# Reshaping a nanobody against a Burkholderia surface adhesin

The starting design is a nanobody whose three CDR loops rest on strands and loops of a surface-adhesin E family protein from an unclassified Burkholderia. Every structure and binding effect here is computed, and nothing has been measured.

Target sequence, possibly a single domain: MKRLFAPVLVSMVLVGTAHSANWQELTRGDHVRLLVDLGSMKFDSAGFVRAWVKWEYDSPQTWTENIRYKTKVVQYNIDCRGGRFDNPAGYIYRSDGTVATSWDLPSPMKSIVPDSVADVVTTGLCAGSR

Starting nanobody: QVQLQESGGGLVQAGGSLRLSCAVSGSTDDIEVLGWYRQAPGKQREFVASIAFFGLTEYRDSVKGRFTISRDNAKNTVYLQMNSLKPEDTAVYYCNAKVDTARGSFETADYWGQGTQVTVSS

Predicted starting complex, target first:
Amino acid sequence: MKRLFAPVLVSMVLVGTAHSANWQELTRGDHVRLLVDLGSMKFDSAGFVRAWVKWEYDSPQTWTENIRYKTKVVQYNIDCRGGRFDNPAGYIYRSDGTVATSWDLPSPMKSIVPDSVADVVTTGLCAGSR
Amino acid sequence: QVQLQESGGGLVQAGGSLRLSCAVSGSTDDIEVLGWYRQAPGKQREFVASIAFFGLTEYRDSVKGRFTISRDNAKNTVYLQMNSLKPEDTAVYYCNAKVDTARGSFETADYWGQGTQVTVSS
Repeated sequence: MKRLFAPVLVSMVLVGTAHSANWQELTRGDHVRLLVDLGSMKFDSAGFVRAWVKWEYDSPQTWTENIRYKTKVVQYNIDCRGGRFDNPAGYIYRSDGTVATSWDLPSPMKSIVPDSVADVVTTGLCAGSR
Repeated sequence: QVQLQESGGGLVQAGGSLRLSCAVSGSTDDIEVLGWYRQAPGKQREFVASIAFFGLTEYRDSVKGRFTISRDNAKNTVYLQMNSLKPEDTAVYYCNAKVDTARGSFETADYWGQGTQVTVSS
């Protein structure tokens, strides 16, 4: 009796991306630039904006005492009419591109303080949604 | 633009407990990490504990299991609960905030309180 071994086809569920990231520079400082992903940005008619914003540093930074990083990617959820925001998710990346830490913690929105980093980011993002 | 004010220091016998408080005021929206550092006479300032805005905590190895950092967002206050105190914990304790800042380049800036003295008698 010859047993035919059919190869077991492992059906990989291919989760295709619906979009590619499209990082565009939002602003920059002396040693860092901030980019927004236009590919995943969402607007609604109520004046809410959701976007991923990336900090790209020229050299490694200290995030906490035990975490060195070069890239920070933060989700902004913005109430442009109410002047409020939160950061419900984010990723901190080491220089080698590995994830040092991350969060996924929706929180109550907080007021945008003039001249803060949030003010600069939300001003740029809310201008497109008005 | 962040101001930090420590309180709760004092004299305590070895094995005792203290709770330090740090009131945080000013432009608090961009604070990424709050922490405690200490400096004993003739020594360099050293890390004690930190808490990220999303709750991740880190401790100096010598204080793990004895000290607990926590925060109350409604009061804009960070705490350091210090239990099982030892004479080697004697130092000035400083509150620290690491802040992303729009002014001067979106780089992290450190803000410091003036410190509170902790003295642990043997």

Residues are numbered sequentially along each chain, without an antibody scheme. CDR1 lies against the target's Trp63, Lys72 and Val117, and CDR2 covers its Trp63 to Asn66 and Trp103. CDR3 forms salt bridges with the target's Lys72 and Asp115 and reaches a patch around Leu34. Each mutant is built on the current lead, initially this design, and compared with it.

## 1. Leu56Ala and Asp100Glu

Binder Leu56 in CDR2 grazes the target's Ile67 and Thr101, while Asp100 in CDR3 forms a salt bridge with target Lys72. What comes of shortening the first and lengthening the second?

The mutant ranks higher and becomes the current lead. Ala56 makes no lasting contact. Glu100 keeps the bridge, hydrogen-bonds to target Trp55 and Tyr57, and packs against Trp55 and Val117. Its extra reach is the likely benefit, although neither change is tested alone.

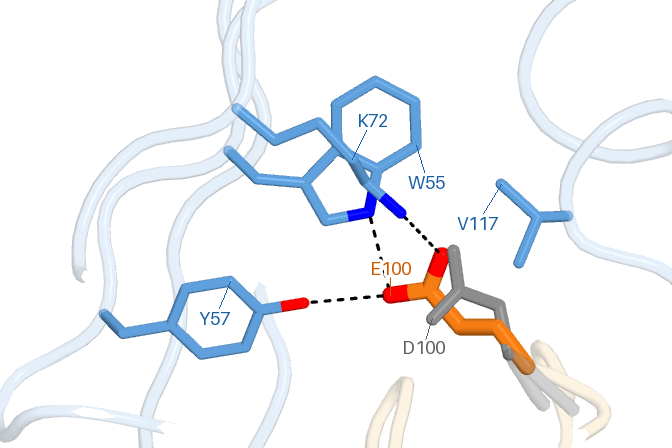
Asp100Glu beside target Trp55, Tyr57, Lys72 and Val117, with the old side chain gray, the new one orange and target residues blue. These views use one predicted model apiece and draw its polar contacts as dashes; the discussion ignores those that don't recur across predictions.

## 2. Phe53Arg and Glu58Lys

In CDR2, Phe53 rests on the target's Asn87 and Trp103, and Glu58 hydrogen-bonds to target Thr64 and touches Ile67. How do two positive charges fare here?

They are predicted to diminish binding sharply, and no reliable pose emerges. Losing a ring or reversing a charge could each be responsible.

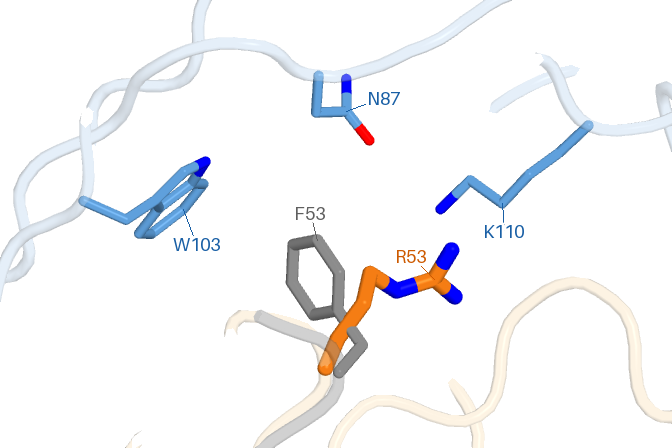
Phe53Arg, laid onto the earlier design's pose, with target Asn87, Trp103 and Lys110.

## 3. Ser50Arg, Phe54Tyr and Thr101Ile

Binder Ser50 brushes target Thr64, Phe54 packs against target Trp63 and Trp103, and binder Thr101 skims target Asp115 and Val117. What if all three grow?

This mutant ranks far lower, and its placement on the target is uncertain. Crowding is plausible, but no single change can be blamed.

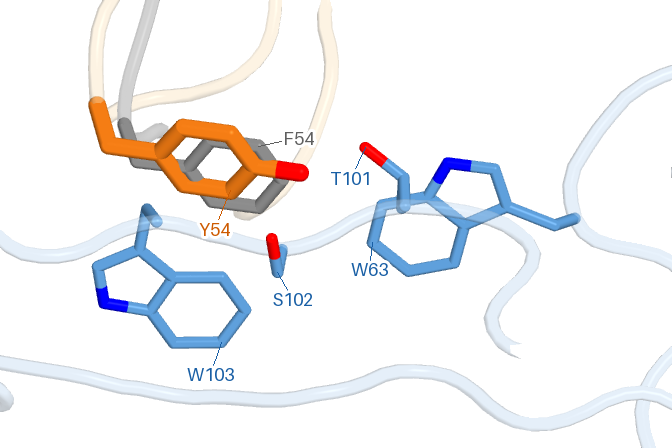
Phe54Tyr with target Trp63, Thr101, Ser102 and Trp103.

## 4. Ser50Thr

Ser50 in CDR2 has only its faint contact with target Thr64. Does an added methyl group matter?

The ranking is essentially unchanged, so the current lead stays. Thr50 touches the same residue just as lightly, suggesting that the methyl finds little to pack against.

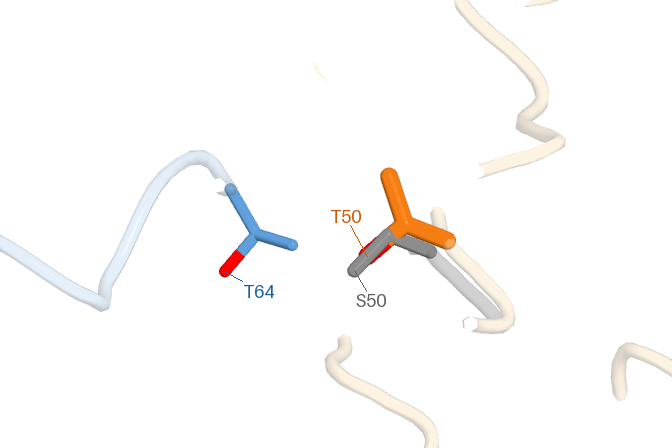
Ser50Thr next to target Thr64.

## 5. Phe53Leu

The ring of binder Phe53 lies against target Asn87 and Trp103. Can another hydrophobic side chain do its job?

Leucine is predicted to diminish binding. It loses both partners and merely grazes target Lys110, while binder Glu100 loses its hydrogen bond to target Tyr57. The site seems to need the reach or flat face of the ring.

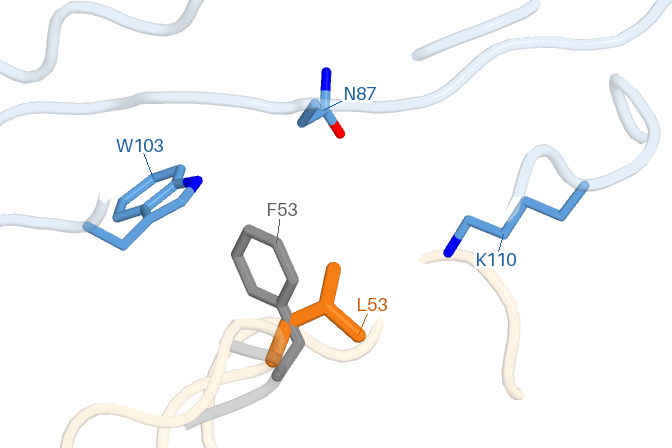
Phe53Leu with target Asn87, Trp103 and Lys110.

## 6. Ser105Asn

Ser105 in CDR3 sits at the fringe of the target's Gly29, Asp30 and Val32. What does an amide do there?

The change is predicted to boost binding and joins the current lead. Asn105 packs against target Gly29 and Asp30 and hydrogen-bonds to the latter. The longer polar side chain probably closes a gap that serine leaves.

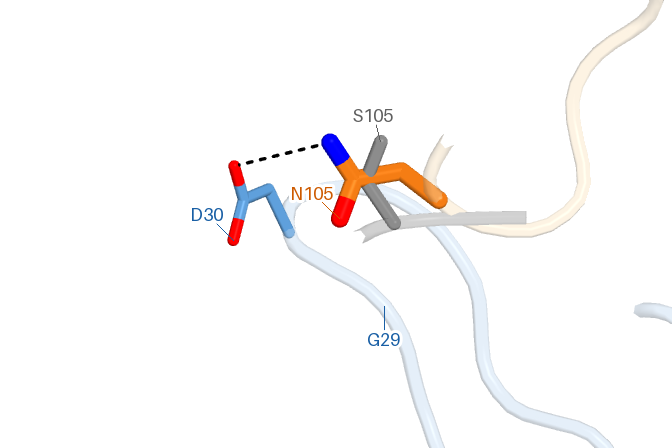
Ser105Asn beside target Gly29 and Asp30.

## 7. Glu58Asp, Asn105Ser and Glu107Gly

Binder Glu58 engages target Thr64 and Ile67, Asn105 holds target Gly29 and Asp30, and Glu107 brushes target His31. What follows from trimming all three?

The mutant ranks lower. Asp58 hydrogen-bonds to target Thr64 and Asn66, Ser105 touches target Asp30 without a hydrogen bond, and Gly107 has no stable partner. That missing bond may explain the drop, though this mutant cannot separate the changes.

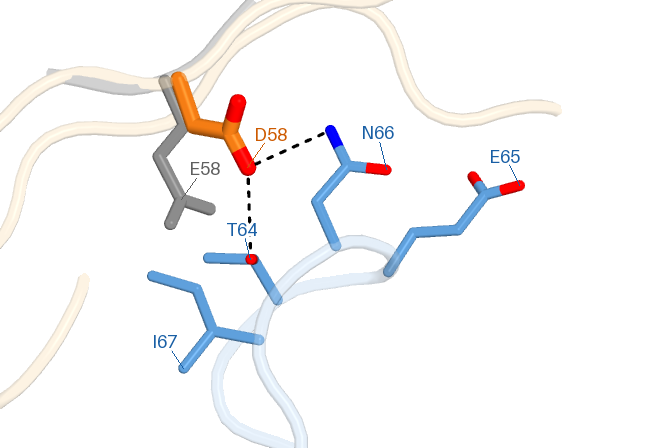
Glu58Asp with target Thr64, Glu65, Asn66 and Ile67.

## 8. Glu32Ser, Tyr59Arg and Asn105Ser

Glu32 in CDR1 forms a salt bridge with target Lys72 and a hydrogen bond with Trp63. Binder Tyr59 just reaches target Asn66, and Asn105 bonds to target Asp30. How does the interface respond to replacing them?

Predicted binding diminishes greatly. Ser32 only skims target Trp63, Arg59 stays marginal, and Ser105 again lacks the hydrogen bond. Removing one of the two acids at target Lys72 is a likely cost, though it is not isolated.

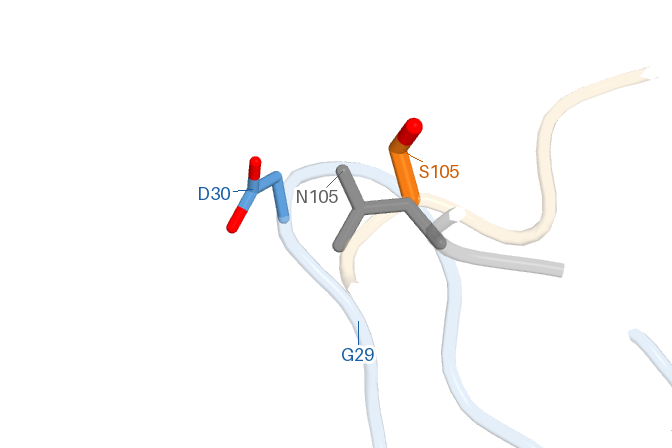
Asn105Ser beside target Gly29 and Asp30.

## 9. Phe53Pro

Binder Phe53 still leans on target Asn87 and Trp103. What about proline, which stiffens a loop?

It ranks lower. Pro53 keeps no consistent contact, and binder Asp29 loses its touch on target Lys110. As with leucine, the absent aromatic ring is the simplest explanation.

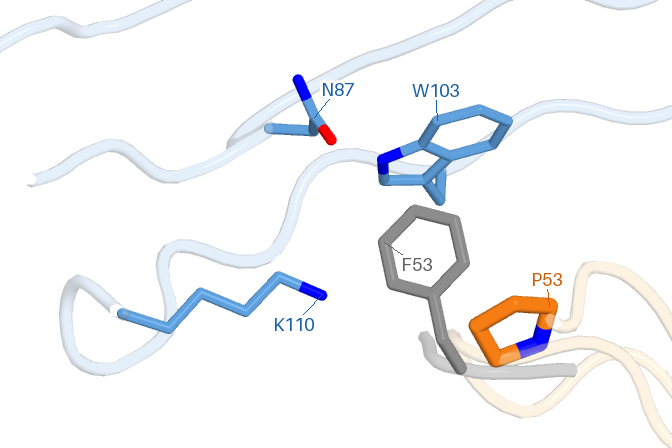
Phe53Pro with target Asn87, Trp103 and Lys110.

## 10. Glu58Asp

Binder Glu58 hydrogen-bonds to target Thr64 and packs against Ile67. What does the shorter acid do by itself?

Predicted binding holds about level, and the change is not kept. Asp58 retains the bond to target Thr64 and trades Ile67 for packing and a hydrogen bond with Asn66. Binder Glu32 loses its bond to target Trp63, so gains and losses may cancel.

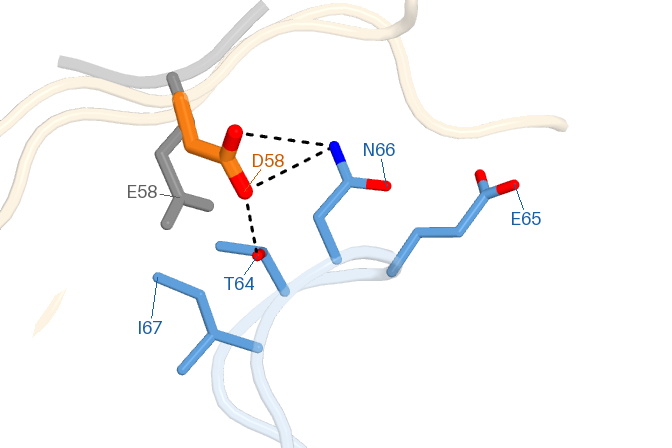
Glu58Asp with target Thr64, Glu65, Asn66 and Ile67.

## 11. Glu58Asp and Asn105Ser

Binder Glu58 meets target Thr64 and Ile67, while Asn105 meets target Gly29 and Asp30. What happens when just these two shrink?

The pair is predicted to diminish binding. Asp58 makes the contacts it made alone, and Ser105 gives up target Gly29 and the bond to Asp30. Since Glu58Asp alone is neutral, the cost most likely lies with Asn105Ser.

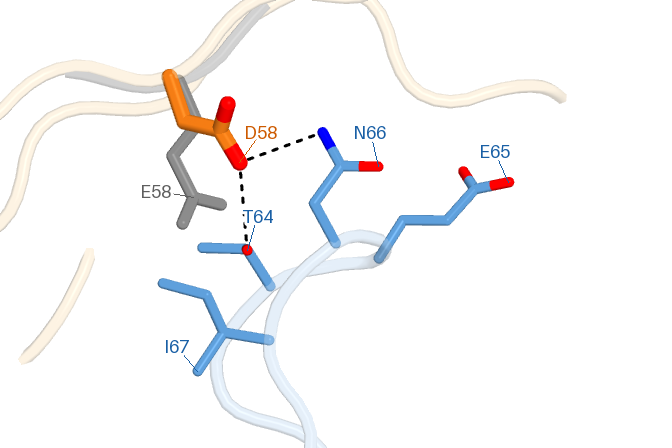
Glu58Asp near target Thr64, Glu65, Asn66 and Ile67.

## 12. Asp29Trp and Phe106Thr

Asp29 in CDR1 touches target Lys110 and hydrogen-bonds to Ser111. Phe106 in CDR3 nestles among target Thr27, Arg28, Val32, Leu34 and Val117, its backbone bonded to Tyr57. What if one position gains a ring and the other loses one?

The result ranks much lower. Trp29 packs against target Val113, Asp115 and Ser116, but Thr106 makes only glancing contacts. Vacating that largely hydrophobic patch is the probable cause, although tryptophan may contribute.

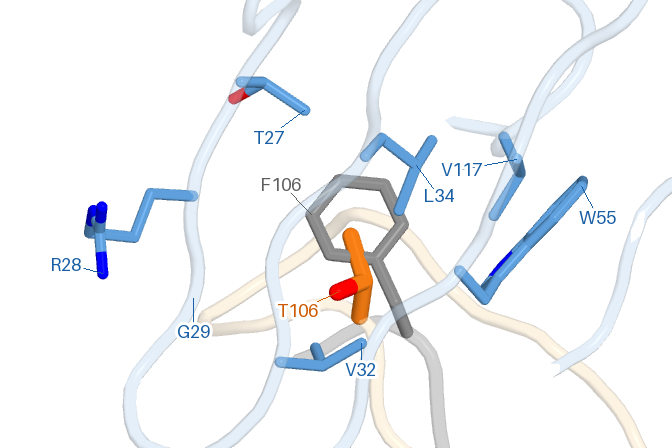
Phe106Thr among target Thr27, Arg28, Gly29, Val32, Leu34, Trp55 and Val117.

## 13. Asp29Tyr and Glu107Arg

Binder Asp29 engages target Lys110 and Ser111, and Glu107 lightly touches target His31. What is the effect of replacing both acids?

The ranking hardly moves, and neither change is carried forward. Tyr29 packs against target Lys110 and Val113, while Arg107 bridges to target Asp30 and rests on His31. These gains may be offset by the lost hydrogen bonds to target Ser111 and Trp63.

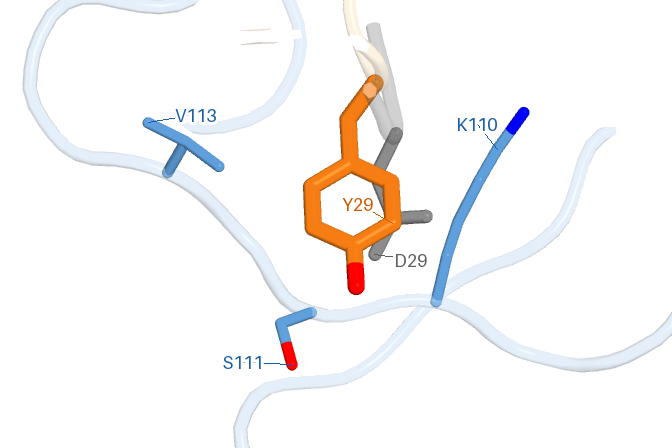
Asp29Tyr with target Lys110, Ser111 and Val113.

## 14. Phe54Leu

Phe54 in CDR2 contacts two target tryptophans, Trp63 and Trp103. How does leucine compare?

It is predicted to diminish binding severely. Leu54 reaches only target Trp103, and binder Asp29 loses its bonds to target Ser111. Leucine is probably too small, and the wrong shape, to fill this aromatic site.

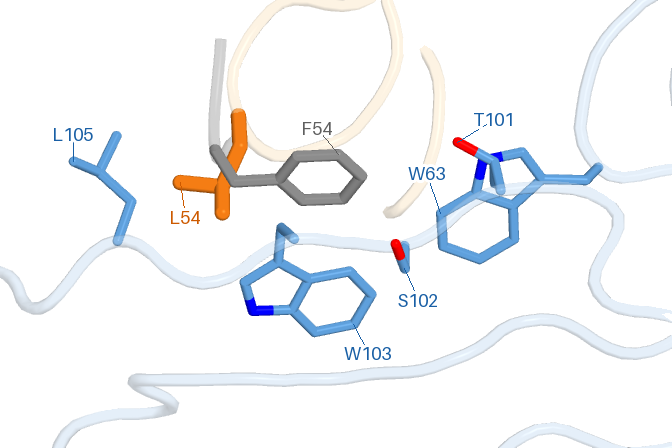
Phe54Leu with target Trp63, Thr101, Ser102, Trp103 and Leu105.

## 15. Asp29Tyr, Val33Tyr and Thr108Ile

In CDR1, Asp29 meets target Lys110 and Ser111, and Val33 packs against target Trp63 and Thr64. Thr108 in CDR3 has no regular partner. What do three bulkier side chains bring?

Together they are predicted to boost binding, and the mutant becomes the current lead. Tyr29 packs against target Val113 and Ser116. Tyr33 lies on target Trp63 and Tyr69 and hydrogen-bonds to Tyr69, while Ile108 grazes target Gln61 and Tyr69. Tyr33's aromatic contacts are a plausible source of the gain, but none of the three is tested alone.

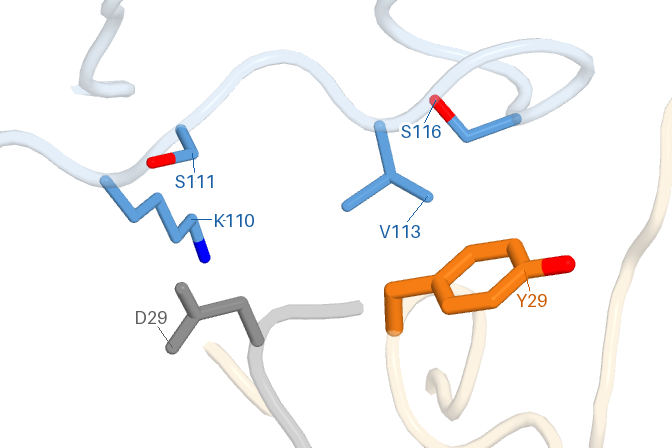
Asp29Tyr with target Lys110, Ser111, Val113 and Ser116.

## What this target wants from a binder

The best design carries Asp29Tyr, Val33Tyr, Leu56Ala, Asp100Glu, Ser105Asn and Thr108Ile. It ranks far higher than the start, and its interface is predicted with confidence.

Final sequence: QVQLQESGGGLVQAGGSLRLSCAVSGSTYDIEYLGWYRQAPGKQREFVASIAFFGATEYRDSVKGRFTISRDNAKNTVYLQMNSLKPEDTAVYYCNAKVETARGNFEIADYWGQGTQVTVSS

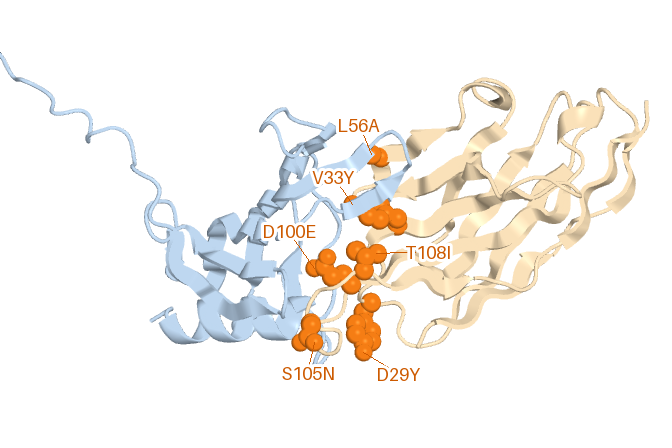
The final complex, with the target pale blue, the binder pale orange and side chains that differ from the start as orange spheres.

The predictions favor aromatic side chains against the target's aromatic and hydrophobic surfaces. The clearest cases are binder Phe53 and Phe54 at target Trp103, with Phe54 finally resting on Ile92 and Thr101 as well. Binder Phe106 near target Leu34 and Val117, and Tyr33 at target Trp63 and Tyr69, fit this pattern, though their evidence comes from combined changes.

They also favor acids at binder positions 32 and 100, facing target Lys72, with Glu100 long enough to reach Trp55 and Tyr57. Binder Arg103 pairs with target Asp115 but is never varied. Asparagine is preferred to serine at binder position 105, although its contact with target Asp30 is not among the final model's firm ones. Binder position 58 accepts either acid, and position 50 serine or threonine.

The predictions argue against leucine at binder position 53 or 54 and proline at 53. Less certainly, they discourage shrinking Glu32 or Phe106, or adding positive charges to CDR2 at positions 50, 53 and 58.